# Side-chain choices for a minibinder against an alpha/beta hydrolase

This site on an alpha/beta hydrolase from Pseudomonadota mixes nonpolar side chains with acidic and basic ones across helices, strands and loops. A binder must cover the greasy surfaces without stranding charges away from water or a partner.

Target sequence: MDYVCDVPGGAASPSGKTQSGGKTWFRIETEAEAIQESTLMGHAVEKHFRQAQARAEASYVPPSGPFIEQRIGLKAHLRRTMPQFFTLRDPEGNGLATAMVPSGAGCPIIVGVGNRDPYVEHAEAIRVLAAHLGIPLERSRCYPYGR

Starting 94-residue minibinder: SPSRAELLEEYLNYLFGQVLRELLYTPPHNADAAIREEVRRAYARKVAREFVEGLGVRDPRAAEALRRRIMRYVLENFPVLLERFLERRMVVQV

In silico complex, binder last:
């Protein structure tokens, strides 16, 4: 895991803010981050991200005005309309789980390394994310485990 | 409703995060200040280039002057910009 410049004491130090093992959910906001996640975790979340981004971009109507406002507007539109993507990391930056949560109706996707079942080792972390988002993320409600 | 200065700062913070995400895979090897400073300089140069391109400055001399100013700002404020990026990226601690 070498994609962070100064690990572990660099970005997002867990020692001052963690309570139980230093796991943290981070947002994945760019295609580059999604590609990196798929590479680290051995899954295909980057394909979901790319598809969602293309769909959201096709629906964007830029405001009239300066180019900078159009660029900021596009980013805000993507954030509002795309599914939200999250990665669970330990203090060393290792990938533990990846979540895709639709912005509207739809089934969340949550997988571990190699598409393994993350509820075996990370059920509490998933419950913390669910509480933070205010939506249920029980195993039976999430692909690939639920119907 | 946001002022022009607020829009420009928001855009700079966005670009800083974008460039940082592209360079997440640059570990320090036998790290010393020169190696880390060179990485930060590359970050700042790329952020400045994209910022000026995003504003559409056409005069080459004005564009170069603005790139140098933005590069200096990013280098001088690198720890603060990094902290802002990490706080925006962090969702919740378990």
């Amino acid at each position: 895991m070498d994609y962070v410049c100064d690990v572990p004491g660099g970005a997002a130090s867990p020692s001052g803010k963690t309570q139980s093992g230093g796991k943290t959910w981070f947002r994945i906001e760019t295609e580059a981050e999604a590609i990196q996640e798929s590479t680290l975790m051995g899954h295909a979340v980057e394909k979901h991200f790319r598809q969602a981004q293309a769909r959201a971009e096709a629906s964007y109507v830029p405001p009239s005005g300066p180019f900078i406002e159009q660029r900021i507007g596009l980013k805000a539109h993507l954030r509002r309309t795309m599914p939200q993507f999250f990665t669970l990391r330990d203090p060393e930056g290792n990938g533990l789980a990846t979540a895709m949560v639709p912005s509207g109706a739809g089934c969340p996707i949550i997988v571990g390394v190699g598409n393994r079942d993350p509820y075996v080792e990370h059920a509490e972390a998933i419950r913390v994310l669910a509480a933070h988002l205010g939506i249920p993320l029980e195993r039976s409600r999430c692909y690939p485990y639920g119907r | 409703s946001p002022s022009r200065a607020e829009l420009l700062e928001e855009y700079l913070n966005y670009l800083f995060g974008q460039v940082l995400r592209e360079l997440l895979y640059t570990p320090p090897h036998n790290a010393d200040a020169a190696i880390r400073e060179e990485v930060r300089r590359a970050y700042a140069r790329k952020v400045a280039r994209e910022f000026v391109e995003g504003l559409g400055v056409r005069d080459p001399r004005a564009a170069e002057a603005l790139r140098r100013r933005i590069m200096r700002y990013v280098l001088e404020n690198f720890p603060v910009l990094l902290e802002r990026f990490l706080e925006r990226r962090m969702v919740v601690q378990v």

The structures and binding effects described here are plausible, but all are computed rather than measured. Each candidate is made from, and compared with, the template, meaning the best design so far. Substitutions always refer to the binder.

## Y11→R/V91→L

This candidate puts a charge in helix 1 and enlarges a side chain in the binder's strand. The starting design has no reliable placement on the target, so the old contacts are unknown. Predicted binding is reduced, and the template stays. The candidate cannot be placed reliably either, leaving the loss unexplained.

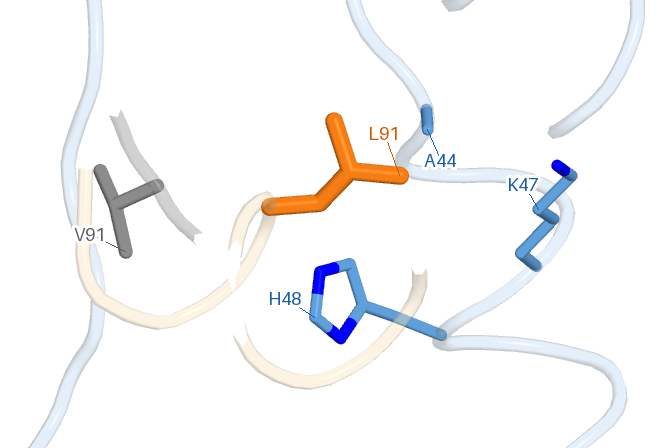
V91→L near target A44, K47 and H48, with the old binder laid onto the new pose, the old side chain gray, the new one orange and target residues blue. The close-ups each come from a single predicted structure, whose polar contacts are dashed; the discussion ignores those that don't recur across predictions.

## E53→Q/R88→K

Helix 3 loses an acid and helix 4 trades one base for another, at positions with no assignable contacts. The pair is predicted to be neutral and is not kept. How the binder sits remains uncertain.

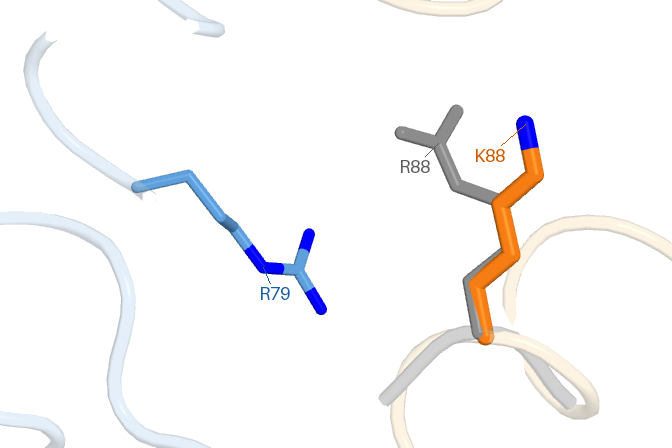
R88→K beside target R79.

## R89→V/M90→F

Two neighbors at the end of helix 4, again without known partners, become valine and phenylalanine. Predicted binding is essentially unchanged, so the template stands. The added nonpolar character does not produce a well-defined complex.

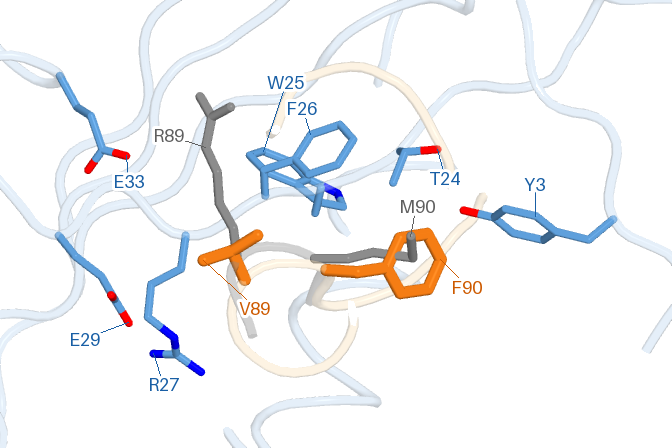
R89→V/M90→F with target Y3, T24, W25, F26, R27, E29 and E33.

## Y11→F/L24→G

Binder Y11 loses its hydroxyl and loop residue L24 its side chain; neither has dependable contacts beforehand. Together the substitutions are predicted to boost binding greatly, and both enter the template.

The binder now docks in a defined way. Its F11 lies against target I68, R71 and I72, while G24 grazes target Q36. A phenyl ring suits the isoleucines, and glycine may relieve crowding or let the loop turn, but this candidate cannot separate the effects.

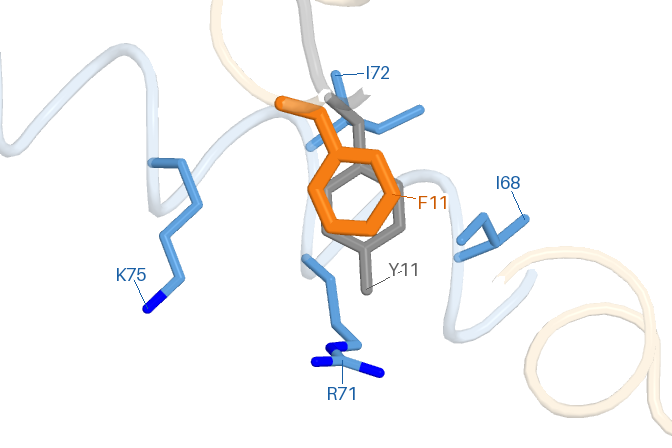
Y11→F among target I68, R71, I72 and K75, with the old binder laid onto the new pose.

## R4→L

Binder R4, early in helix 1, only brushes target E69. Leucine here is predicted to impair binding severely and is dropped.

The new side chain meets target Y3 and the binder shifts. Binder E10 leaves target A76 and R79, breaking its salt bridge to the latter, and meets target I72; binder R89 gains a salt bridge to target E29. A nonpolar residue in place of a positive one may encourage this less favorable arrangement.

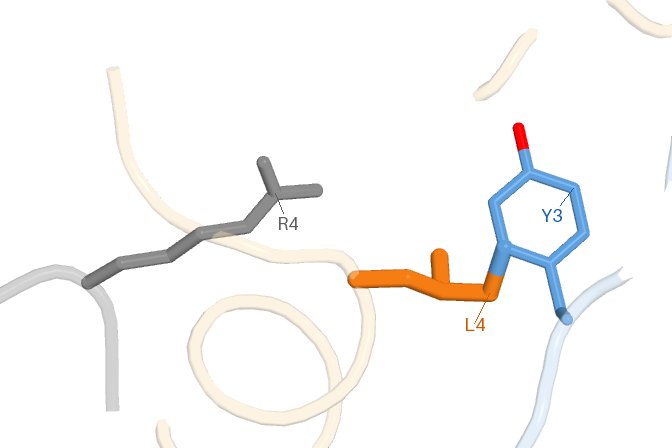
R4→L beside target Y3, with the old binder laid onto the new pose.

## R89→Y/V92→Q

Binder R89 in helix 4 touches target E29 and forms a salt bridge with E33, while binder V92 in the strand nestles against target W25, V128 and H132. Their backbones hydrogen-bond to target R27 and W25, respectively. Replacing both is predicted to be highly damaging, and neither change is kept.

No reliable docking remains. Losing the charge pair or putting an amide in a largely nonpolar niche could each be responsible.

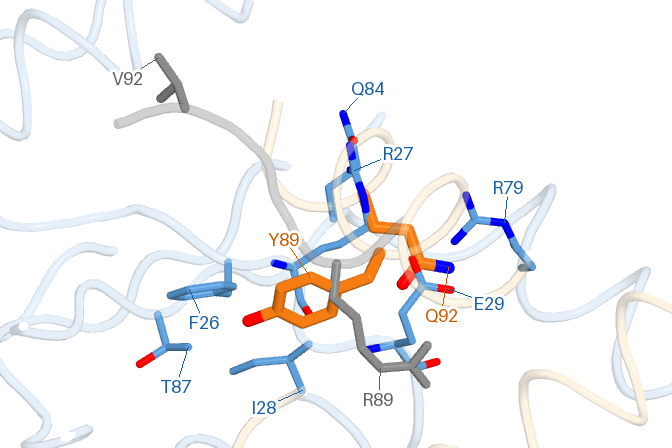
R89→Y/V92→Q laid onto the earlier design's pose, near target F26, R27, I28 and E29.

## F11→W

Tryptophan enlarges the helix 1 ring that rests on target I68, R71 and I72. It is predicted to be tolerated, without a gain, so F11 stays. The indole retains both isoleucine contacts but not the one with R71, suggesting that covering the nonpolar pair is what matters.

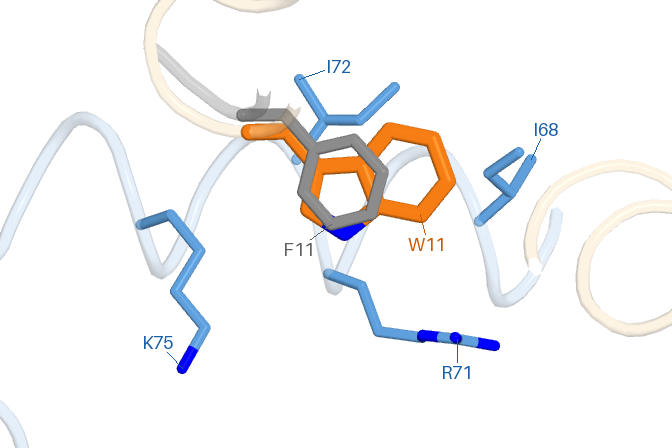
F11→W among target I68, R71, I72 and K75.

## Q18→L/E50→R

Binder Q18 in helix 1 skims target A32, and binder E50 in helix 3 forms a salt bridge with target R71. The two substitutions are predicted to diminish binding sharply and are discarded.

The binder's placement becomes uncertain. Repulsion between the new arginine and target R71 is a likely cause, though the leucine may contribute.

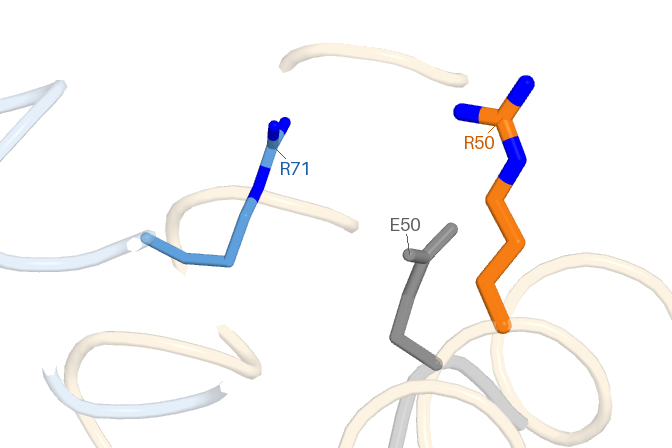
E50→R beside target R71.

## V92→F

Here the strand valine touching target W25, V128 and H132 changes alone. Predicted binding is greatly reduced, and valine stays. With no trustworthy docking left, the likely explanation is that the ring is too bulky for the niche and disturbs the backbone pairing with target W25.

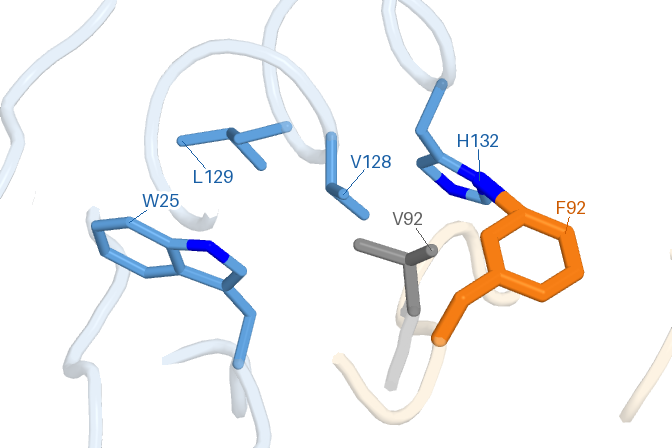
V92→F among target W25, V128, L129 and H132.

## G24→Y/H29→Q

Binder G24 in the loop lightly contacts target Q36, and binder H29 in helix 2 just reaches target E92 and G93. This candidate is predicted to be strongly deleterious, leaving the template in place.

The tyrosine leans on target E33, while the glutamine has no lasting partner. The binder moves, separating its E10 from target A76 and R79 and its F11 from target R71. Bulk at position 24 may push it aside, which would also fit the starting leucine, although Q29 cannot be excluded.

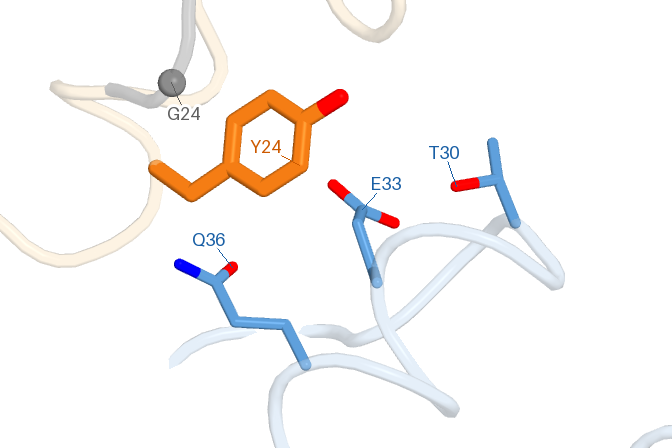
G24→Y near target T30, E33 and Q36, with the old binder laid onto the new pose.

## F11→Y/T26→V

The hydroxyl returns to the ring on target I68, R71 and I72, and valine replaces a loop threonine that grazes target Q36, R89 and G93. The combination is predicted to be neutral and is not adopted.

Tyrosine keeps the ring's partners and adds target K75; valine brushes only target Q36. Since tyrosine appears acceptable, the earlier gain may owe more to L24→G than to Y11→F.

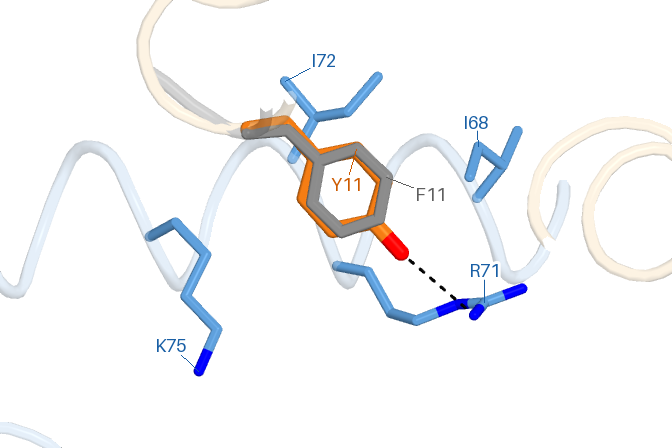
F11→Y among target I68, R71, I72 and K75.

## N30→L

Binder N30 sits in helix 2 without persistent target contact. Leucine is predicted to improve binding markedly and joins the template.

It has no steady partner either. Elsewhere, binder E10 gains a salt bridge to target R80, and binder R88 settles against the like-charged target R27. Binder E10, N13 and R21 lose contacts with target A76, E29 and I35, respectively. These changes do not clearly explain the gain; leucine, a better helix former than asparagine, may stabilize helix 2.

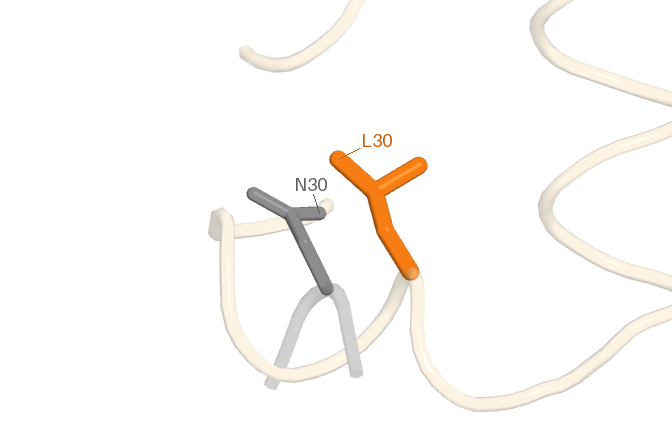
N30→L, with no target residue close enough to draw.

## L7→A/L55→A

Two binder leucines are trimmed: L7 in helix 1, at the fringe of target I72, A76 and R80, and L55 in helix 3, seated on target P66 and I68. Predicted binding is reduced, so both leucines stay.

Both alanines make only glancing contacts, and binder E10 loses its salt bridge to target R80. Thinner nonpolar packing at either position probably contributes.

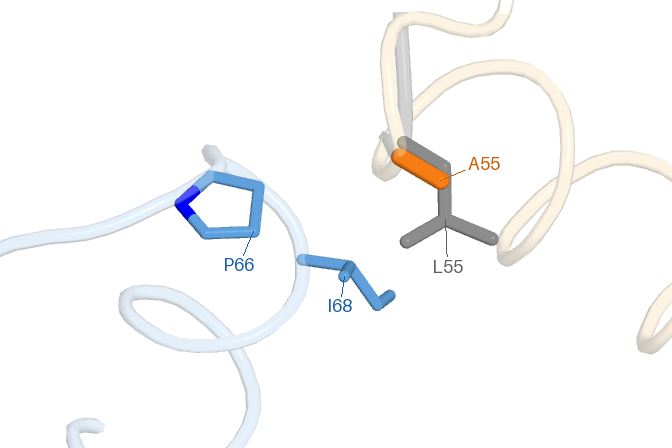
L55→A beside target P66 and I68.

## R21→A/P28→Q

Binder R21 in helix 1 rests on target A32, and binder P28 in helix 2 on target F26. The pair of substitutions is predicted to be advantageous and is carried forward.

The alanine fits against target A32, E33 and Q36. The glutamine keeps target F26, adds P91, E92 and G93, and hydrogen-bonds to the backbone of target D90. As the binder shifts, its Y25 gains a backbone hydrogen bond to target Q36, its F51 leaves target I72, and its R88 loses both a backbone hydrogen bond and a like-charge approach to target R27. A closer helix fit and the new polar contacts may both help.

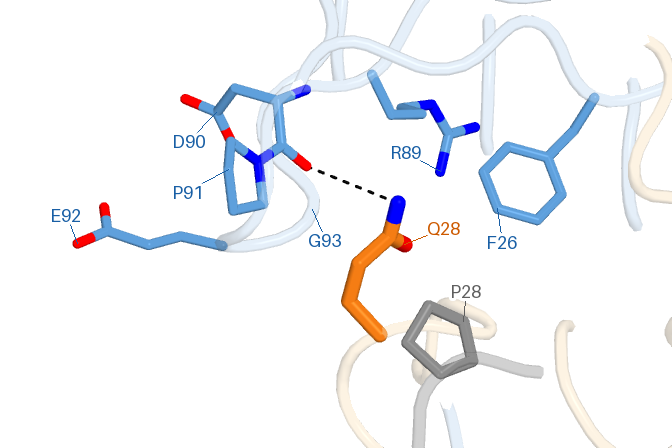
P28→Q with target F26, R89, D90, P91, E92 and G93.

## R4→K/A31→M

In this template, binder R4 forms a salt bridge with target E69, while binder A31 in helix 2 has no regular partner. Predicted binding is about unchanged, and neither substitution is kept.

Neither new residue holds a target contact. The salt bridge thus seems dispensable, and the contrast with leucine suggests that position 4 benefits from staying positive, or at least polar.

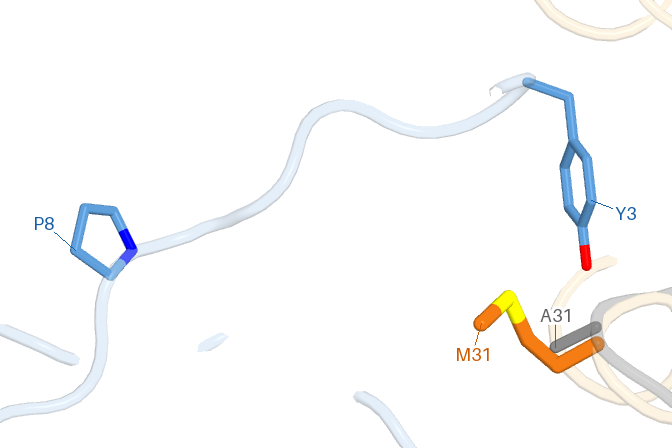
A31→M with target Y3 and P8.

## What the predictions favor

The best design carries Y11→F/R21→A/L24→G/P28→Q/N30→L. Its interface is confidently modelled, and its predicted binding is far better than that of the start.

Its sequence: SPSRAELLEEFLNYLFGQVLAELGYTPQHLADAAIREEVRRAYARKVAREFVEGLGVRDPRAAEALRRRIMRYVLENFPVLLERFLERRMVVQV

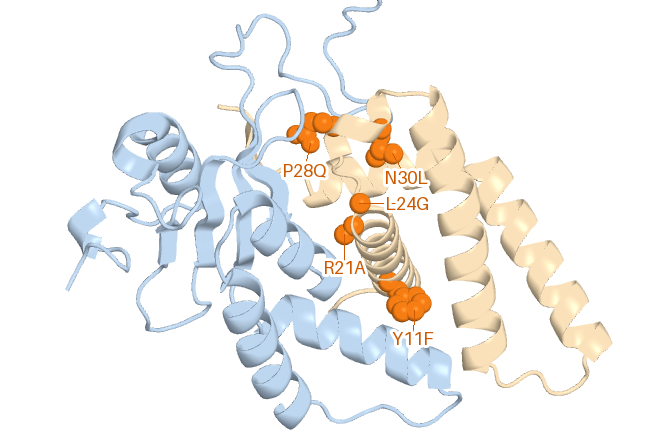
The whole final complex, with the target pale blue, the binder pale orange and side chains that differ from the start as orange spheres.

Against target I68 and I72, the predictions favor an aromatic residue at binder position 11, with L55 also covering I68. Nearby basic residues are matched by acids: binder E50 for target R71, and binder E10 for target R79 and R80. Binder R89 answers target E29 and E33, and binder residues 89 to 94 pair backbones with target K23, W25 and R27, with a compact valine preferred at 92.

Near target Q36, small residues at binder positions 21 and 24 appear best, and binder Q28 reaches the target loop at D90, though each was tested only in pairs. Leucine is favored at 30, apparently indirectly, and a basic residue at 4.

The predictions argue against leucine at 4 and phenylalanine at 92. Less certainly, because the substitutions come in pairs, they also disfavor bulk at 24, charge reversal at 50, a polar residue at 92 and trimming the leucines at 7 and 55.